# Variants of an antibody Fv against a RelE/ParE family toxin

Target sequence: MTQILWTGRAVKDLRKLPADDQKAVREKVNAMQLYPDISSLDIKKLTDQDGQYRLRVKSYRVLFVFVNGEPLIVEIQRILRRSSSTY

Starting Fv: VH: QVQLQQSGPRLVRPSQTLSLTCAISGDSVSSSSSAWSWIRQSPSRGLEWLGRTYYLGRWRDDYAVSVKSRITVNPDTSRNQFTLQLNSVTPEDTALYYCARGSLPYTVFGPPAEYWGQGTLVTVSS VL: QSALTQPASVSGSPGQSITISCTGTSSDFSDDSLVSWYQQHPDKAPKVLLYEDSLRASGVSSRFSGSKSGNTASLTISGLQAEDQADYHCSSHLRSGRTVFGGGTKLTVL

The predicted pose of the binder on its target:
């Protein structure tokens, strides 16, 4: 079973979200414990980011990496909001 | 709801092993949402975290560097409790010992020591 | 072994606001660490007030607030009341699994 580990910055990013969005993000992130059985999750590898991945939840991007270990670790690094602020 | 009840001897001789027990009600020691800690308090050093045990796929432990060579925190799923063993005690180990239950700050969110036992004053002397 | 630095004592009058500081070294207190605060009345176990730098535990009055900047965390108590007279402890929780407490601050309400 894969372990989820949050950075302190990611914890603070999560706590700034509205309560319903915090719950949605936590549910999708926790589902990654079932790795490799995570095909239902909206995950993509970010080609320019040294092994970083993005999980999409609602309007948010959850940035994470895999960290080798026993068990394998998914480290949650940031939660960023998609914005269309220019328009 | 969650309650922690401590037991164990109050007087221990130098060089012996200090053993304390924390019985849990209202939660399971094997709960993946909880961590089980020992913390002590003395007038000279204040509160000192000693160590914790928790279950995430397997049993895991974290220990304070100052006691790492002497400490063991053991879960007991059959009795729903956890224990402290501190080997080779000296008078400097005299303190009020607490067990505590809380969340793991970086894996399961919440207060890291929300529930505390009643405390056990342990004196180490000849 | 090392403890976070807190003032040994602070005092205030009823209705005032007071702030208790908590400072650590880089090895015990980083941008990535999470700070908690505890209140302890005489002969009682500590009670968690704040966690994750600024979140209040269940049932804790909004008079208690927290912040963290650099290697310093702060607990602020507004509208000081007689029952706030107690010892206050900070702790730093590191991703390594280490936890470090401060030396404690005695608050006297005059």
């Amino acid at each position: 079973m894969t372990q989820i580990l949050w950075t302190g910055r990611a914890v603070k990013d999560l706590r700034k979200l509205p309560a319903d969005d915090q719950k949605a993000v936590r549910e999708k992130v926790n589902a990654m414990q079932l790795y490799p059985d995570i095909s239902s999750l909206d995950i993509k590898k970010l080609t320019d980011q040294d092994g970083q991945y993005r999980l999409r939840v609602k309007s948010y991007r959850v940035l994470f990496v895999f960290v080798n270990g026993e068990p394998l670790i998914v480290e949650i690094q940031r939660i960023l909001r998609r914005s269309s602020s220019t328009y | 709801q969650v309650q922690l009840q401590q037991s164990g001897p109050r007087l221990v001789r130098p060089s012996q092993t200090l053993s304390l027990t924390c019985a849990i009600s209202g939660d399971s020691v094997s709960s993946s949402s909880s961590a089980w800690s020992w913390i002590r308090q003395s007038p000279s050093r204040g509160l000192e975290w000693l160590g914790r045990t928790y279950y995430l796929g397997r049993w895991r432990d974290d220990y304070a560097v100052s006691v790492k060579s002497r400490i063991t925190v053991n879960p007991d799923t059959s009795r729903n409790q956890f224990t402290l063993q501190l080997n080779s005690v000296t008078p400097e180990d005299t303190a009020l010992y607490y067990c505590a239950r809380g969340s793991l700050p970086y894996t399961v969110f919440g207060p890291p020591a929300e529930y505390w036992g009643q405390g056990t004053l342990v004196t180490v002397s000849s | 072994q090392s403890a976070l630095t807190q003032p040994a004592s602070v005092s205030g009058s009823p209705g005032q606001s007071i702030t208790i500081s908590c400072t650590g070294t880089s090895s015990d207190f980083s941008d990535d660490s999470l700070v908690s605060w505890y209140q302890q009345h005489p002969d009682k176990a500590p009670k968690v007030l704040l966690y994750e730098d600024s979140l209040r535990a269940s049932g804790v009055s909004s008079r208690f607030s927290g912040s963290k900047s650099g290697n310093t965390a702060s607990l602020t108590i507004s509208g000081l009341q007689a029952e706030d007279q107690a010892d206050y402890h900070c702790s730093s929780h590191l991703r390594s699994g280490r936890t470090v407490f401060g030396g404690g601050t005695k608050l006297t309400v005059l």

The target was a RelE/ParE family toxin from a type II toxin-antitoxin system of Enterobacterales. The site centred on its N-terminal strand (Gln3 to Trp6), the loop residue Thr7 and the following helix (Gly8 to Arg15), with Arg26, Pro71 and Glu75 nearby. All structures and binding effects came from computation, not from measurement.

Antibody residues are marked VH or VL and numbered sequentially along each chain. Each round started from the best design so far, called the template, and was compared with it.

## VH Arg60Lys/VH Thr107Ile/VL Asp31Glu

In the starting Fv, VH Arg60 (CDR-H2) hydrogen-bonded to target Gln3 and rested against Pro71. VH Thr107 (CDR-H3) grazed target Gln3, Ile4 and Leu5, and the backbone of VL Asp31 (CDR-L1) hydrogen-bonded to target Lys12. The triple variant was predicted to bind more strongly and became the template.

VH Lys60 kept only the bond to target Gln3, VH Ile107 extended its light contact to target Trp6, and VL Glu31 just reached target Lys12. VL Arg95 also gained a hydrogen bond to the backbone of target Trp6. The round could not assign the gain to any one change.

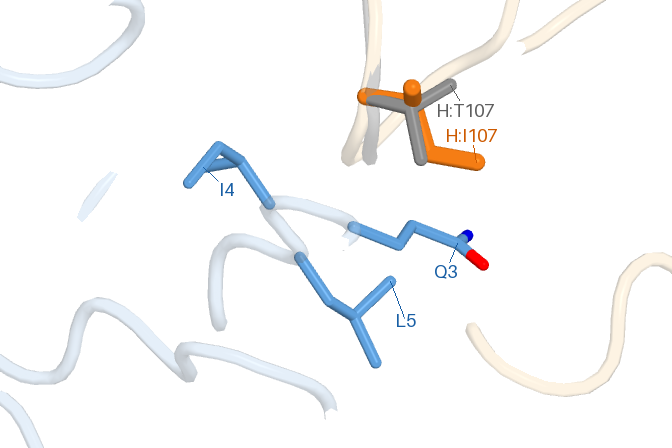
VH Thr107Ile beside target Gln3, Ile4 and Leu5, with the old side chain gray, the new one orange and target residues blue. The close-ups each come from a single predicted structure, whose polar contacts are dashed; the description keeps to bonds found in a majority of the models.

## VH Ile107Lys

VH Ile107 lay loosely along the target strand from Gln3 to Trp6. With lysine there, predicted affinity fell, and the template was kept.

The lysine packed against target Leu5, while VL Asp32 lost contact with target Thr7. A flexible, charged side chain may have supported CDR-H3 along the strand less well than a β-branched one, which favors an extended backbone.

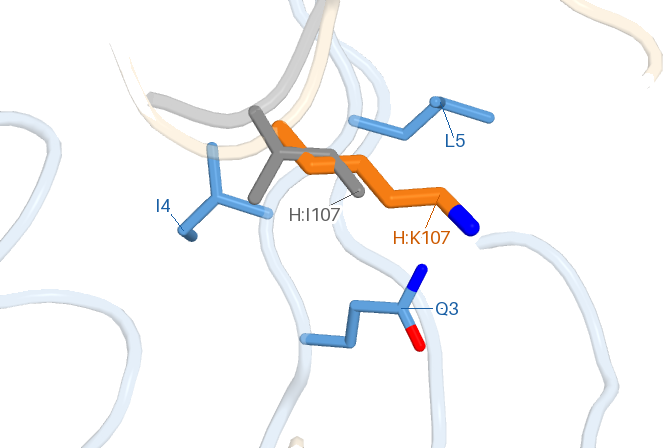
VH Ile107Lys with target Gln3, Ile4 and Leu5.

## VH Phe109Leu

VH Phe109, in CDR-H3, sat among target Trp6, Val11, Leu14, Arg15 and Arg26. Engineered into the template, leucine greatly loosened predicted binding and was not retained.

VH Leu109 reached only target Trp6 and Arg26. The contact of VH Tyr106 with target Gly8 and the salt bridge from VL Asp53 to target Lys12 also disappeared. Although hydrophobic, leucine probably lacked the size and flat surface needed to span the pocket between strand and helix.

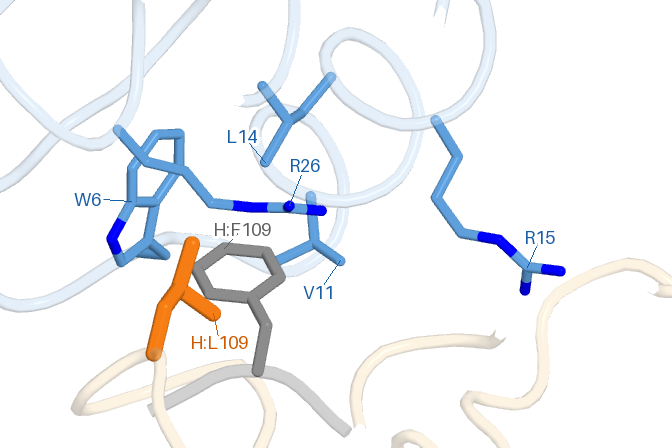
VH Phe109Leu among target Trp6, Val11, Leu14, Arg15 and Arg26.

## VH Leu56Arg/VH Ile107Val/VL Glu52Asp

VH Leu56 (CDR-H2) brushed target Gln3, and VH Ile107 skimmed the same strand. VL Glu52 (CDR-L2) lay against target Val11 and formed a salt bridge with Arg15. Set against this triple variant, the template remained the better predicted binder.

VH Arg56 made marginal contact with target Gln33, VH Val107 no longer reached target Trp6, and VL Asp52 kept the interactions of the glutamate. These small differences did not clearly explain the loss, and no single change could be blamed.

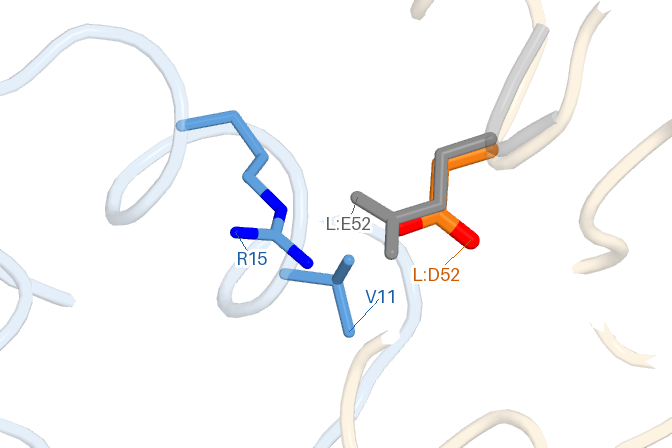
VL Glu52Asp with target Val11 and Arg15.

## VL Asp32Gln

VL Asp32, in CDR-L1, touched target Thr7 and hydrogen-bonded to the backbone of Gly8 and Arg9. The prediction for glutamine was much poorer binding, so the template stood.

The variant could not be placed reliably on the target, leaving its contacts unknown. Backbone NH groups at the start of a helix lack partners within it, and the short, negatively charged aspartate probably capped them in a way that the longer, neutral glutamine could not.

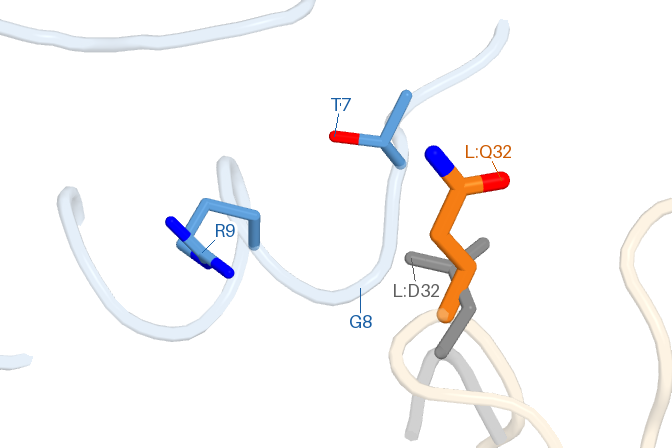
VL Asp32Gln with target Thr7, Gly8 and Arg9.

## VL Asp32Thr

Threonine next replaced the same aspartate, which bonded to the start of the target helix. The VL Asp32Thr variant was predicted to bind far less strongly and was set aside.

Its position on the target was also uncertain. Threonine is short and polar but uncharged, suggesting that compactness and a hydroxyl group could not stand in for the carboxylate.

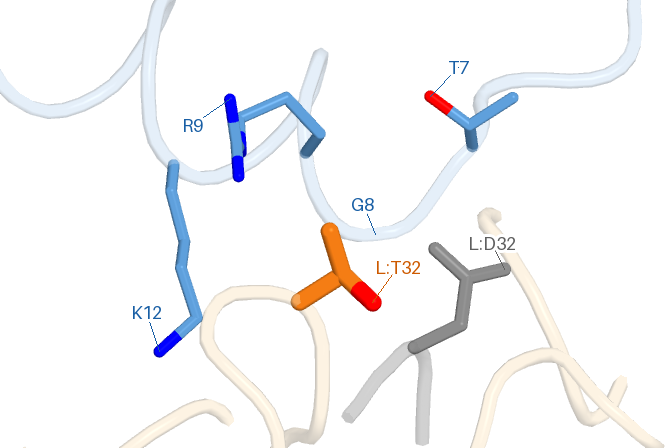
VL Asp32Thr with target Thr7, Gly8, Arg9 and Lys12.

## VL Asp32Lys

This change reversed the charge of the residue facing the backbone of target Gly8 and Arg9. With VL Asp32Lys, computed affinity fell steeply, and aspartate was retained.

No dependable binding geometry emerged. A positive side chain would be expected to suit neither the helix N-terminus nor the nearby target Arg9 and Lys12. Loss of the carboxylate, common to all three replacements, was the simplest explanation.

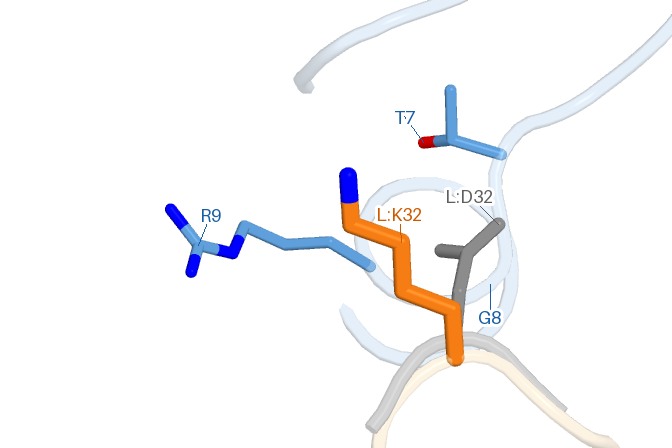
VL Asp32Lys laid onto the template's pose, with target Thr7, Gly8 and Arg9.

## VH Ile107Thr

VH Ile107, in light contact with target Gln3 to Trp6, was returned to the starting threonine. Introduced into the template, this change roughly preserved predicted binding, and isoleucine stayed in place.

Threonine still grazed target Gln3, Ile4 and Leu5. Either β-branched residue apparently served, so the gain in the first round more likely came from VH Arg60Lys, VL Asp31Glu or both.

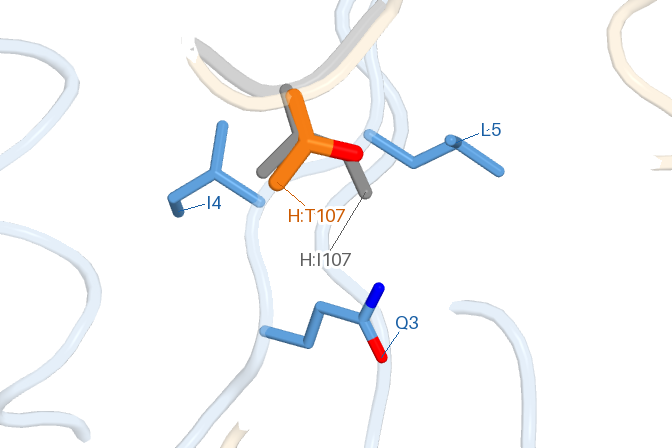
VH Ile107Thr with target Gln3, Ile4 and Leu5.

## VH Gly57Trp

VH Gly57, in CDR-H2, had no consistent contact with the target. Once tryptophan was placed there, the template was outperformed as a predicted binder, and the change was carried forward.

VH Trp57 lay against target Met1 and Pro71. The broad indole probably added hydrophobic contact with these loop residues, which glycine had no side chain to reach.

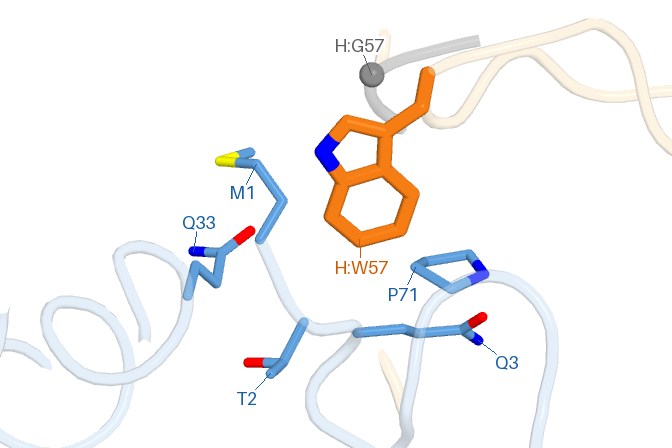
VH Gly57Trp with target Met1, Thr2, Gln3, Gln33 and Pro71.

## VL Ser33Gly

VL Ser33, in CDR-L1, made only glancing contact with target Lys12. The computed result for glycine was much poorer binding, and serine was kept.

The glycine backbone hydrogen-bonded to target Lys12, but that lysine lost its salt bridge with VL Asp53. The exchange may have been unfavorable, and glycine may also have made the loop carrying VL Asp32 too flexible.

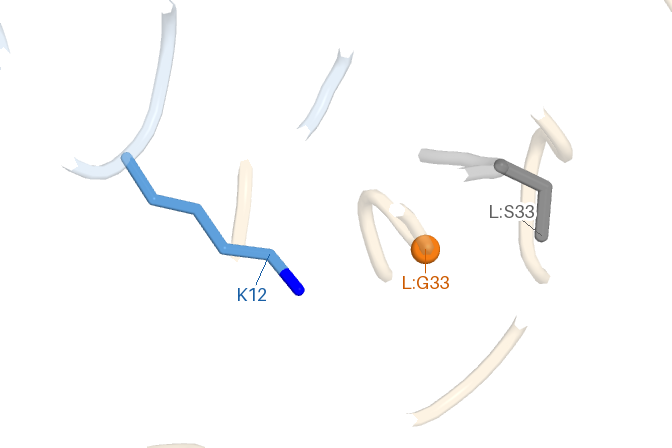
VL Ser33Gly with target Lys12.

## VH Phe109Val

Valine replaced the phenylalanine lodged among target Trp6, Val11, Leu14, Arg15 and Arg26. The VH Phe109Val variant was predicted to bind far less strongly and was not adopted.

Only the contacts with target Trp6 and Val11 survived. Like leucine, valine covered just part of the pocket, supporting the inference that a large aromatic side chain was needed to fill it.

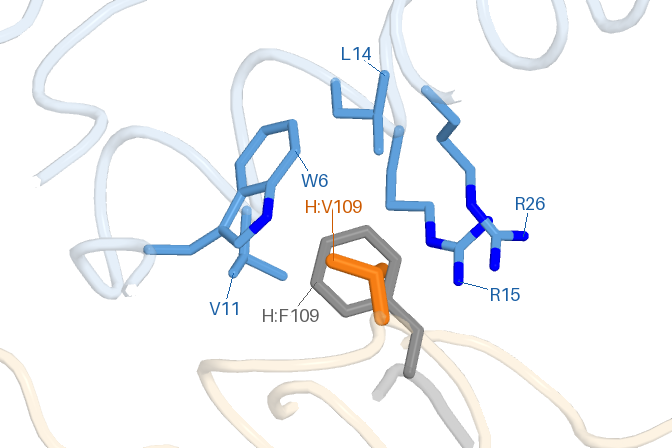
VH Phe109Val among target Trp6, Val11, Leu14, Arg15 and Arg26.

## VL Arg95Val

VL Arg95, in CDR-L3, ran across target Leu5 and Thr7 and formed a salt bridge with Glu75. With valine there, predicted affinity dropped sharply, leaving the template unchanged.

The modelled complex was too uncertain for contacts to be read. Valine has neither the reach nor the charge to pair with target Glu75, which plausibly accounted for the loss.

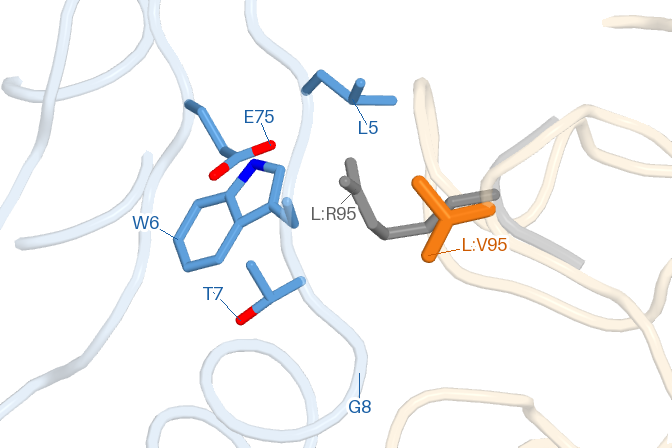
VL Arg95Val laid onto the template's pose, with target Leu5, Trp6, Thr7, Gly8 and Glu75.

## VH Trp57Val

VH Trp57 rested on target Met1 and Pro71. Built into the template, valine at this position loosened predicted binding, so tryptophan was retained.

VH Val57 scarcely reached target Met1 and missed Pro71. Taken with the glycine comparison, this suggested that the benefit depended on a side chain large enough to bridge the two, and that hydrophobicity alone was insufficient.

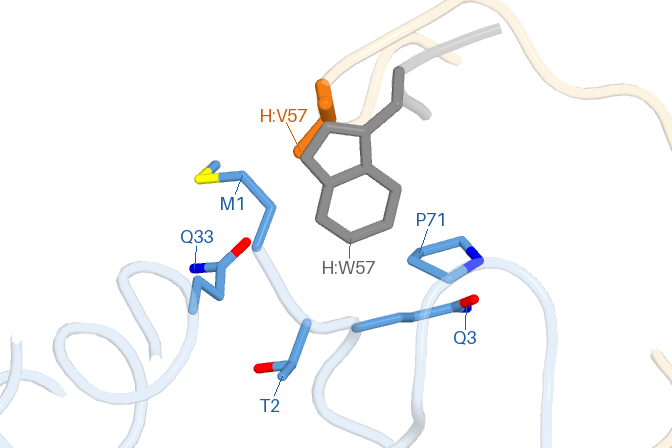
VH Trp57Val with target Met1, Thr2, Gln3, Gln33 and Pro71.

## VL Leu55Gln

VL Leu55, in CDR-L2, leaned against target Arg15. The glutamine variant outperformed the template in predicted binding and replaced it.

VL Gln55 kept the contact with target Arg15, while VL Asp32 lost its hydrogen bond to the backbone of target Arg9. The contacts therefore did not explain the gain. A polar amide may simply have suited the surroundings of a charged arginine better than leucine did.

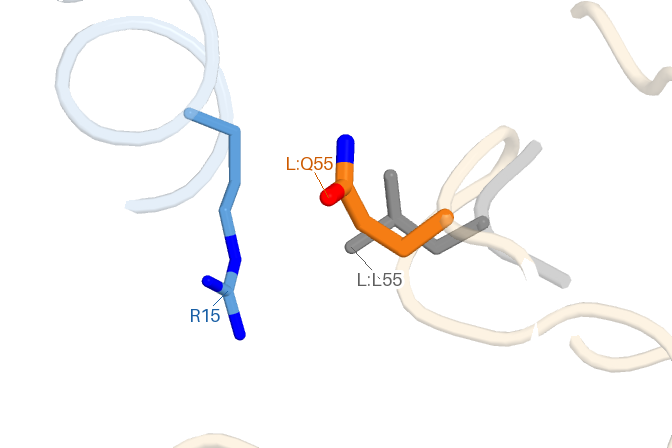
VL Leu55Gln with target Arg15.

## VL Glu52Ile

VL Glu52 touched target Val11 and paired with the charge of Arg15. For isoleucine, the prediction was much poorer binding, and glutamate was kept.

VL Ile52 contacted both target residues but could not form the salt bridge. VH Phe109 also lost contact with target Arg15, and VL Leu34 with target Val11, although VL Asp32 regained target Thr7. The acid probably both offset the arginine's charge and held it against the phenylalanine ring.

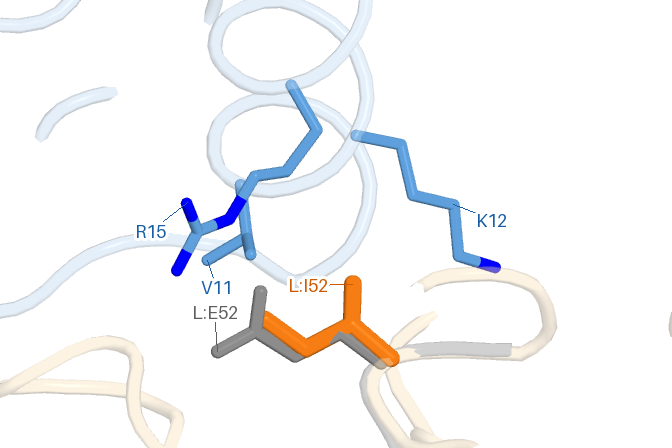
VL Glu52Ile with target Val11, Lys12 and Arg15.

## VL Arg95Leu

In this template, VL Arg95 lay against target Thr7 and formed its salt bridge with Glu75. The VL Arg95Leu variant was predicted to bind far less strongly and was not carried forward.

Leucine touched target Leu5 instead. VL Asp32 gained hydrogen bonds to the backbone of target Gly8 and Arg9 and a salt bridge with Arg9, but these evidently did not compensate. As with valine, the likely cause was loss of the long, positive side chain that reached target Glu75.

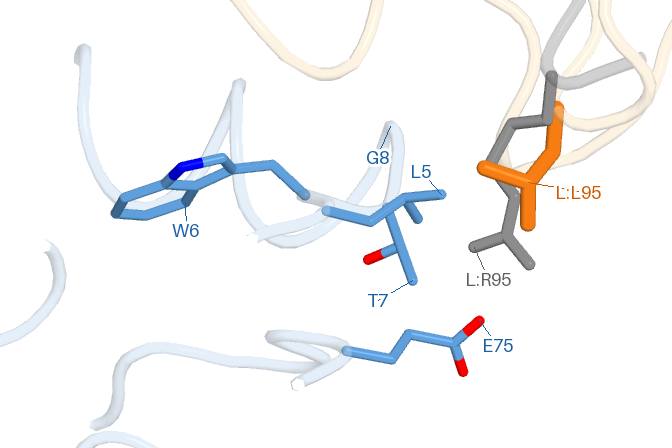
VL Arg95Leu with target Leu5, Trp6, Thr7, Gly8 and Glu75.

## VH Gly57Trp/Arg60Lys/Thr107Ile with VL Asp31Glu/Leu55Gln

The best design overall carried these five changes. It was predicted to bind far more strongly than the starting Fv, and its interface was modelled with confidence.

Final Fv: VH: QVQLQQSGPRLVRPSQTLSLTCAISGDSVSSSSSAWSWIRQSPSRGLEWLGRTYYLWRWKDDYAVSVKSRITVNPDTSRNQFTLQLNSVTPEDTALYYCARGSLPYIVFGPPAEYWGQGTLVTVSS VL: QSALTQPASVSGSPGQSITISCTGTSSDFSEDSLVSWYQQHPDKAPKVLLYEDSQRASGVSSRFSGSKSGNTASLTISGLQAEDQADYHCSSHLRSGRTVFGGGTKLTVL

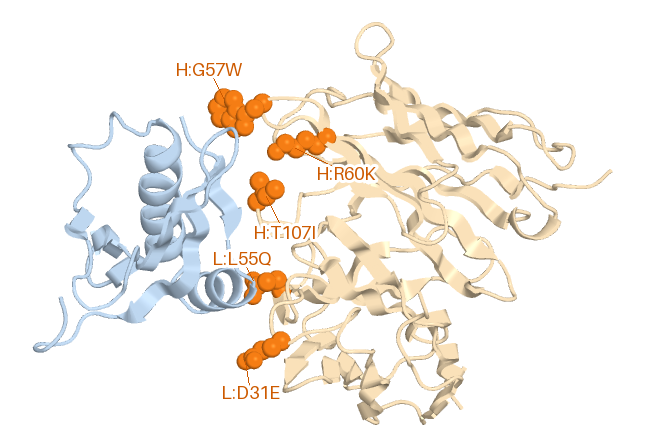
The whole final complex, with the target pale blue, the Fv pale orange and side chains that differ from the start as orange spheres.

## What the predictions favored

At the centre of the site, the predictions favored a large aromatic residue at VH 109, filling the pocket around target Trp6 and Val11, while VH Tyr106 paired with the backbone of target Trp6. Around this core they favored complementary charges: aspartate at VL 32 against the start of the target helix, an acid at VL 52 for target Arg15, and arginine at VL 95 for target Glu75. The salt bridge from VL Asp53 to target Lys12 was never tested directly, but it was absent from two much weaker predicted binders.

Toward the edges, the predictions preferred tryptophan at VH 57, covering target Met1 and Pro71, and glutamine over leucine at VL 55. VH 107 accepted isoleucine or threonine, while VH Lys60 and VL Glu31 were favored only as part of a combined change. The changes to avoid were smaller aliphatic residues at VH 109 or VH 57, lysine at VH 107, glycine at VL 33, and removal of the charge at VL 32, VL 52 or VL 95, even where the replacement made contacts of its own.